The target is 3-aminobutyryl-CoA ammonia-lyase from Actinoplanes.

Target sequence: MITVTHRRYVPYAHAHYAGNLVDGAYSLGLFGDVATEICIRLDGDEGLFASYDDVQFKAPVRAGDVLEISGTVTKTGTRSRKIAFEVRVVCRGTGGSAAEVLPEPIVATTAVGTVVVPAKP

Starting binder: GRPYKVTMVLEGLSPEEREKAKAALDRALRILRAYGYSDSEIESVLLRGYKRDGKLVVNFSFKVFDPKEKEDYVLFVSIRPDGRVSSQLMELD

Modelled complex:
Amino acid sequence: MITVTHRRYVPYAHAHYAGNLVDGAYSLGLFGDVATEICIRLDGDEGLFASYDDVQFKAPVRAGDVLEISGTVTKTGTRSRKIAFEVRVVCRGTGGSAAEVLPEPIVATTAVGTVVVPAKP
Amino acid sequence: GRPYKVTMVLEGLSPEEREKAKAALDRALRILRAYGYSDSEIESVLLRGYKRDGKLVVNFSFKVFDPKEKEDYVLFVSIRPDGRVSSQLMELD
């Protein structure tokens, strides 16, 4: 079982809605980056992202958040890798330039994705 | 609507580029049909739009059920900024 975790500060350029909310697709893009690293580590190939299943938007992501983005391989086929993804908010602004490390991370988005790589001999 | 889910991941695109990426689905569907699949075989579509070297790239992943082989396949279609199209069909497992 392999888990890859990225960390990212969400730039204010991504604020799309009131309350500095970002589009849910932002999290899916971040999952793609994690999946690429997984494929590189396991297969020596960046892989091709094939599909998403079970995408759940549980809480908002805001510009100024610090995120942890994790992917864990849950199934390995000949060409496929199934990955369980999670985005967690670990730091968040509290007003003006003030911010805090959250005592409990907020799980914002989960998904299951499938990537494919060249078959091995 | 469509009989299948389309998930769109559009990163760093202007409003015009977002519409261009969405409109590319019809072209990608013609490629799918050239492989012998109809819309009824599509289980899902992932559309990814982003910029490489300042130019729009649109990639499609069509998860399809092949009724002859009774297996899931993925057709990848990439539409490059110069209008060239590449495609690759892979058995999922």

All structures and outcomes here were computed rather than measured, and real binding may differ.

In the Glu11→Leu mutant, predicted recognition of the target was better, and the swap was kept. The binder's loop glutamate had only grazed target Gly29, whereas leucine rested against Ala25 in a target helix. That small nonpolar surface probably suited a hydrocarbon better than a carboxylate.

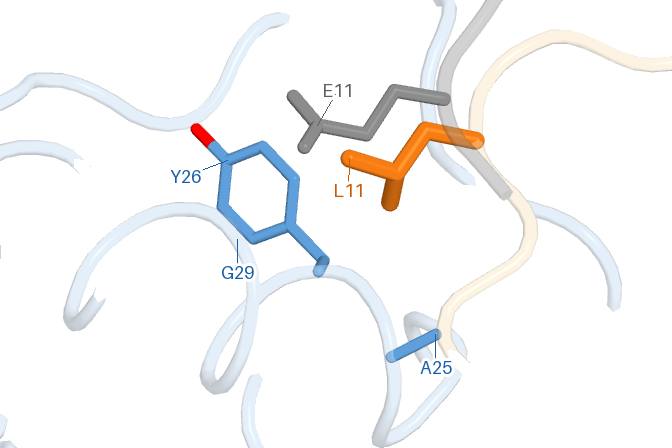
Glu11→Leu, with the old side chain in gray, the new one in orange, and target Ala25, Tyr26 and Gly29 in blue. Throughout, dashed lines are the polar contacts of just the one model drawn; the text counts only contacts that most of the models share.

Phe76→Leu was computed to be strongly unfavorable. From the binder's fourth strand, the phenylalanine had covered target Leu48, Ala50 and Val116; with leucine, the binder could not be placed reliably. Hydrophobicity alone was apparently insufficient here.

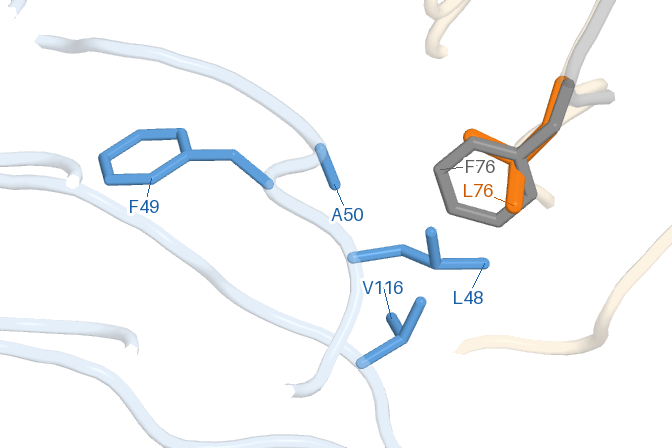
Phe76→Leu beside target Leu48, Phe49, Ala50 and Val116.

Modelled engagement of the target by the Phe76→Val mutant waned sharply. Of the ring's target partners, valine reached only Leu48. Binder Arg48 and Val74 picked up target Phe49 and Val116, respectively, but binder Glu91 and Asp93 lost their bonds to target Arg79. Together with the leucine result, this suggested that the patch needed a broad aromatic ring.

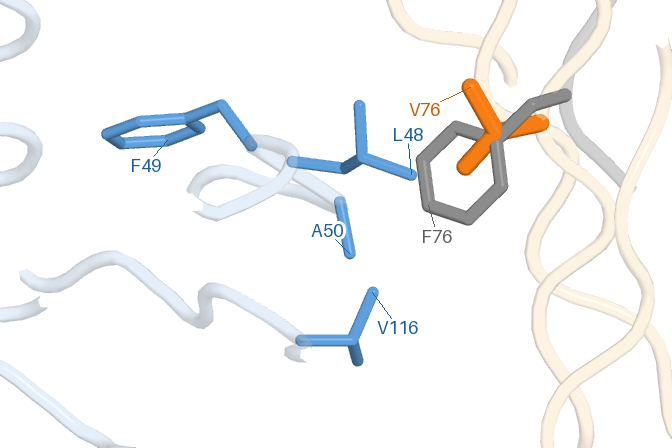
Phe76→Val beside target Leu48, Phe49, Ala50 and Val116.

The binder was given Lys63→Gln, with essentially no change in expected binding. Lysine, on the third strand, had brushed target Ser51, and glutamine hydrogen-bonded to it. Such a bond may gain little over bonding to water. Lysine stayed.

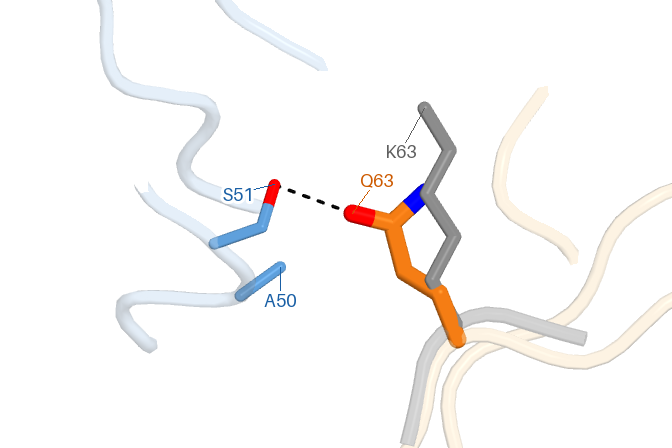
Lys63→Gln with target Ala50 and Ser51.

As for Arg84→Ser/Met90→Tyr/Glu91→Pro, this mutant was predicted to bind much like the best design so far and was set aside. On the binder's fifth strand, position 84 made no lasting contact either way. Tyrosine kept methionine's contact with target Val116 and added Arg79 and Pro118, while proline traded glutamate's salt bridge and backbone hydrogen bond to target Arg79 for packing. Binder Leu92 gained a backbone bond to target Ser80, but binder Asp93 lost its bond to target Arg79. Gains and losses may have cancelled.

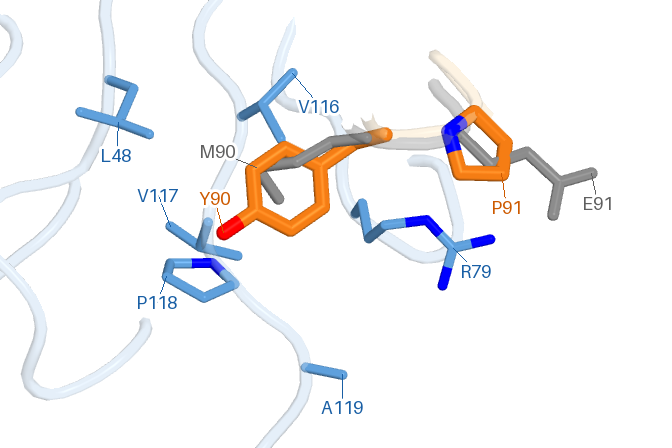
Met90→Tyr/Glu91→Pro near target Leu48, Arg79, Val116 and Pro118.

In the Ser61→Ala mutant, predicted recognition was intact but no better, so serine remained. Alanine gave up the hydrogen bond to the backbone of target Phe49 but still touched target Ala50, which binder Leu46 now reached too. The hydroxyl on this third-strand residue seemed dispensable.

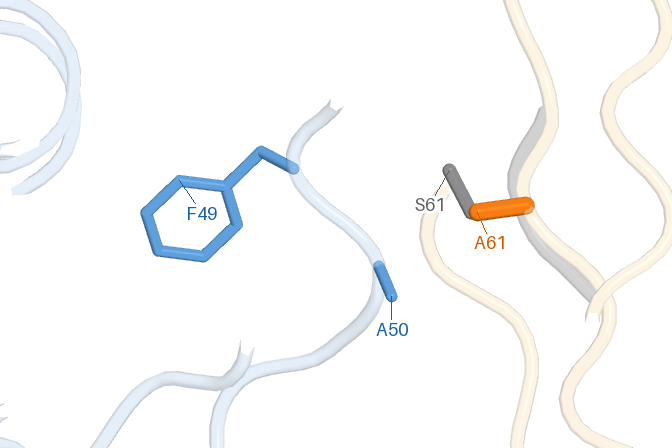
Ser61→Ala with target Phe49 and Ala50.

Asp93→Leu was unfavorable in the prediction. The binder's terminal aspartate had lain against target Gly77 and hydrogen-bonded to Ser80 and the backbone of Thr78 and Arg79. Leucine leaned on target Thr78 and held Ser80 through backbone bonds, while binder Glu91 lost its salt bridge and hydrogen bond to target Arg79. A greasy side chain probably served this polar loop poorly.

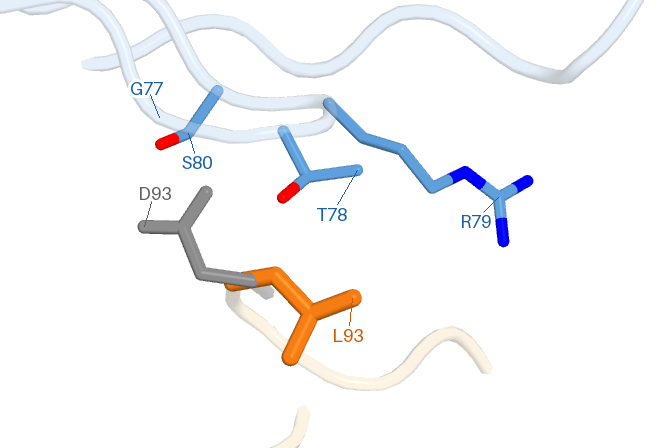
Asp93→Leu with target Gly77, Thr78, Arg79 and Ser80.

Computed engagement by the Val9→Leu mutant weakened. Valine, on the binder's first strand, had touched target Leu28, and leucine reached target Ala25 and Tyr52 as well. The contacts did not explain the decline, though crowding was a possibility.

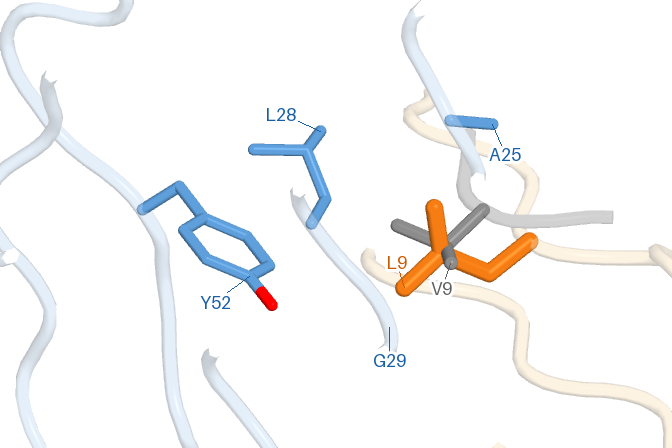
Val9→Leu among target Ala25, Leu28, Gly29 and Tyr52.

The binder received Leu10→His/Leu46→Ala/Asp93→Ser, and predicted binding declined. Histidine settled on target Ala25, which leucine had only skimmed. Ala46 retained target Tyr52 but lost Phe49, and Ser93 held target Thr78 through Ser80 by backbone bonds, without aspartate's Gly77 contact. Binder Thr7 and Val9 gained target Tyr52, and binder Arg18 formed a salt bridge with target Asp23. Losing the leucine at 46 or the aspartate may have outweighed these gains, but no swap was isolated.

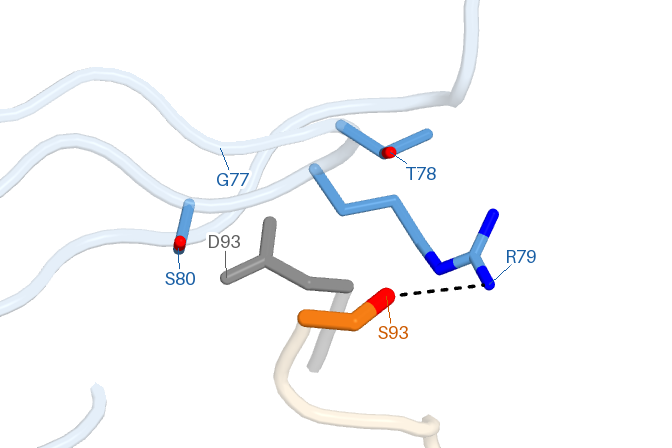
Asp93→Ser with target Gly77, Thr78, Arg79 and Ser80.

With Leu11→Phe/Gln88→Leu/Asp93→Thr, the binder was expected to hold the target far more loosely. Previously, binder Leu11 had met target Ala25, binder Gln88 had grazed target Leu48, and binder Asp93 had engaged target Gly77 through Ser80. No dependable complex emerged, leaving the responsible swap unknown.

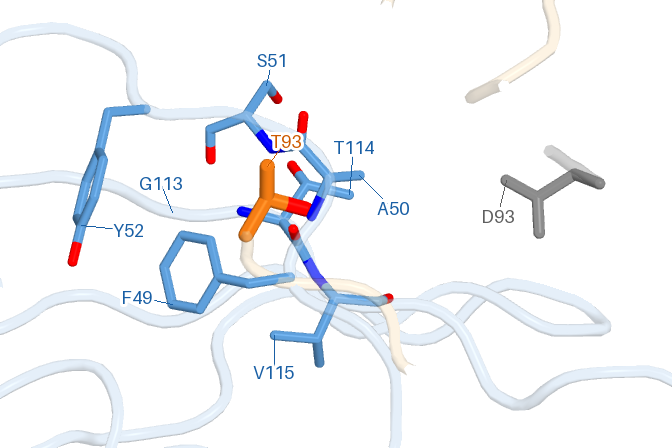
Asp93→Thr, with the mutant laid onto the earlier design's pose and target Phe49 to Tyr52 and Gly113 to Val115 drawn.

In the Ser44→Asn/Ser61→Asn/Met90→Tyr mutant, modelled recognition improved, making it the best design so far. Binder Ser44 had scarcely reached target Ser51, whereas asparagine hydrogen-bonded to the backbone of target Tyr52. Asn61 bonded to the target backbone at Ala50 as well as Phe49, and Tyr90 covered target Leu48 in addition to Val116. Binder Lys63 gained packing against target Ser51 and a salt bridge to Asp53, and binder Phe76 reached target Phe49, although binder Glu91 lost its backbone bond to target Arg79. Amides can both donate and accept hydrogen bonds, which plausibly suited this target strand, but the credit belonged to the swaps as a group.

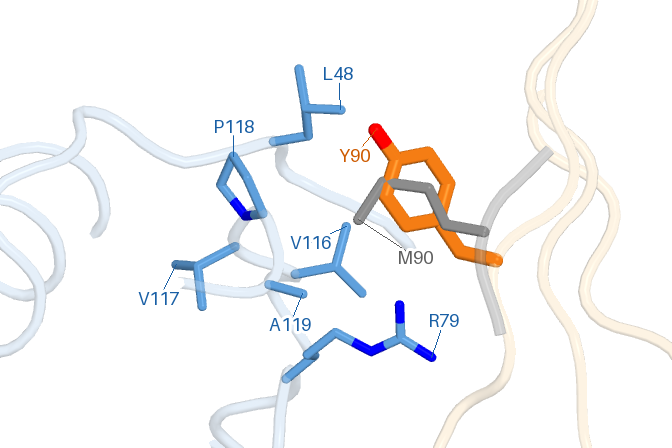
Met90→Tyr near target Leu48, Arg79, Val116 and Pro118.

Asn44→Ile was predicted to be highly unfavorable. Isoleucine's side chain cannot replace asparagine's hydrogen bond to the backbone of target Tyr52, and no trustworthy arrangement was found. Since serine had been tolerated earlier without that bond, branched nonpolar bulk was probably part of the trouble.

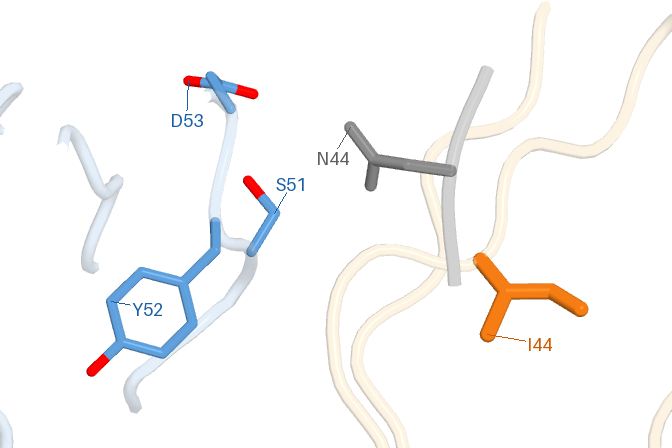
Asn44→Ile, with the mutant laid onto the earlier design's pose beside target Ser51, Tyr52 and Asp53.

Predicted engagement by the Arg2→Tyr mutant strengthened, and the swap was carried forward. Neither residue in this binder loop made steady contact with the target. Binder Lys5 gained a hydrogen bond to the backbone of target Asp53, so the benefit was presumably indirect.

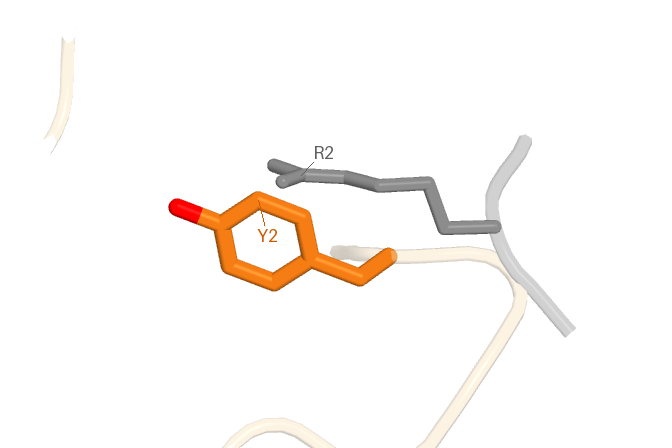
Arg2→Tyr, with the old binder laid onto the new pose and no target residue close enough to draw.

Asn44→Asp was introduced, and the outcome for computed binding was a steep decline. The binder no longer had a reliable placement. Aspartate has nearly the shape of the asparagine that bonded to the backbone of target Tyr52, but lacks its donor group and might be repelled by nearby target Asp53.

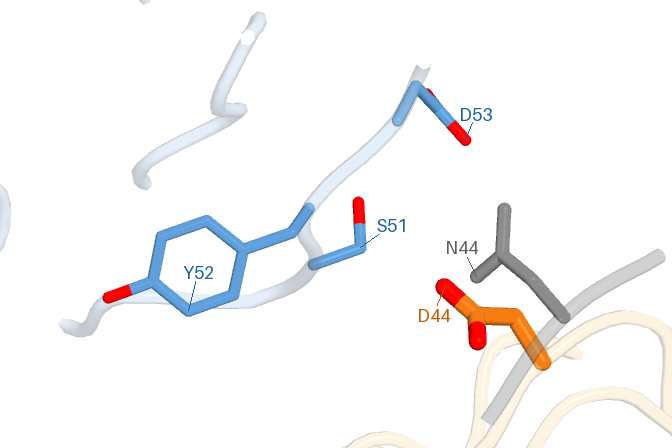
Asn44→Asp with target Ser51, Tyr52 and Asp53.

As for Leu11→Glu/Asn44→Ser/Tyr90→Met, this mutant was predicted to bind far more loosely. It removed the side chains that had met target Ala25 and Tyr26, the Tyr52 backbone, and Leu48 and Val116, respectively, and gave no convincing complex. All three replacements had been present in the starting binder, so their cost may have depended on the surrounding sequence.

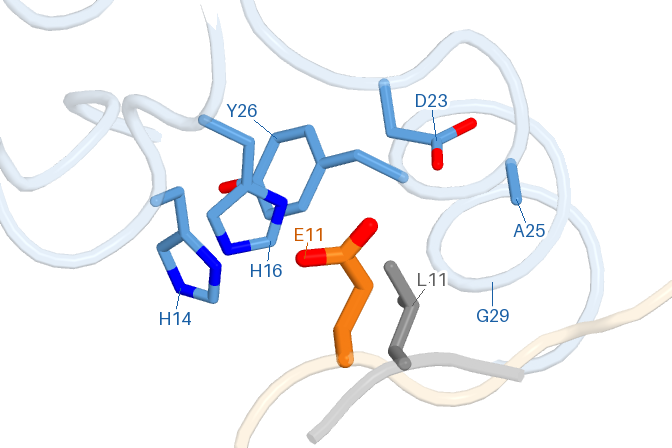
Leu11→Glu near target Asp23, Ala25, Tyr26 and Gly29.

In the Thr7→Asn/Leu46→Met/Phe76→Asn mutant, expected recognition was far poorer. Threonine had lain on target Tyr52, leucine on target Phe49 and Tyr52, and phenylalanine across target Leu48, Phe49, Ala50 and Val116. The mutant's placement was uncertain. Given the earlier single swaps at 76, losing the ring could have sufficed, though the others may have contributed.

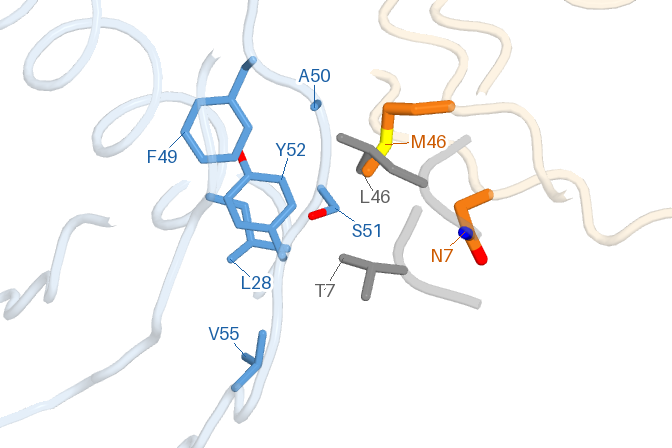
Thr7→Asn/Leu46→Met near target Leu28, Phe49, Tyr52 and Val55.

Glu91→Pro was computed to be favorable and was kept. By then the binder's glutamate had no stable target contact, and proline nestled against target Arg79. Binder Asp93 gained a salt bridge to that arginine and backbone-to-backbone bonds with target Thr78 and Arg79, while leaving Gly77. Binder Lys5 and Phe76 lost target Asp53 and Phe49, respectively. Proline's rigidity may have positioned the binder's tail. In the earlier neutral combination it had cost a salt bridge, whereas here there was none to lose.

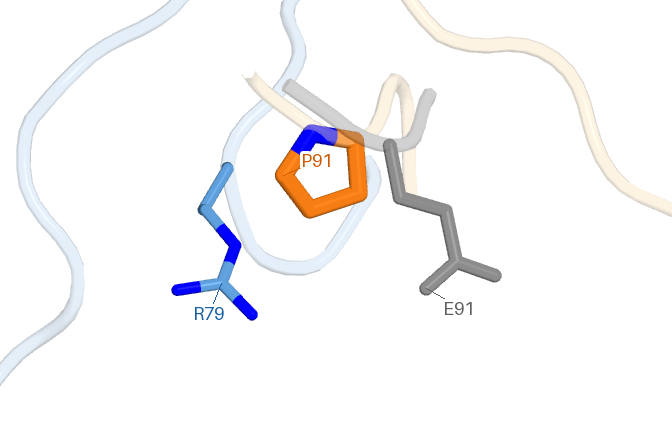
Glu91→Pro beside target Arg79.

The best design overall carried Arg2→Tyr/Glu11→Leu/Ser44→Asn/Ser61→Asn/Met90→Tyr/Glu91→Pro. It was predicted to be far better than the start, with a confidently modelled interface.

Final binder: GYPYKVTMVLLGLSPEEREKAKAALDRALRILRAYGYSDSEIENVLLRGYKRDGKLVVNFNFKVFDPKEKEDYVLFVSIRPDGRVSSQLYPLD

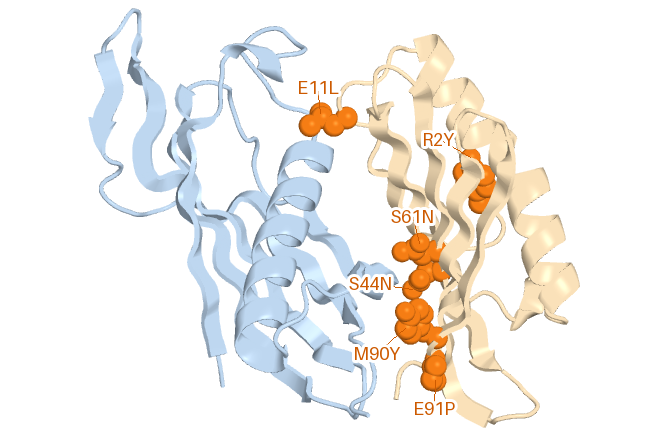
The final complex, with the target in pale blue, the binder in pale orange and side chains that differ from the start as orange spheres.

The predictions favored a binder that combined hydrophobic cover with hydrogen bonds to the target's backbone. For cover, they preferred aromatic Phe76 over target Leu48, Ala50 and Val116, and Leu11 near target Tyr26. Binder Val9 on target Leu28 did better than a larger leucine. Binder Leu46 on target Phe49 and Tyr52, and binder Tyr90 on target Leu48 and Val116, extended the packing, though neither was tested alone.

Along the target strand from Phe49 to Asp53, the favored binder offered neutral amides at 44 and 61, with Lys63 pairing with the target aspartate. At target Thr78 through Ser80, it offered rigid Pro91 and acidic Asp93. The predictions argued against shrinking binder Phe76, placing a branched hydrophobe or an acid at 44, or making the terminal residue greasy, and extra contacts alone did not guarantee a better design.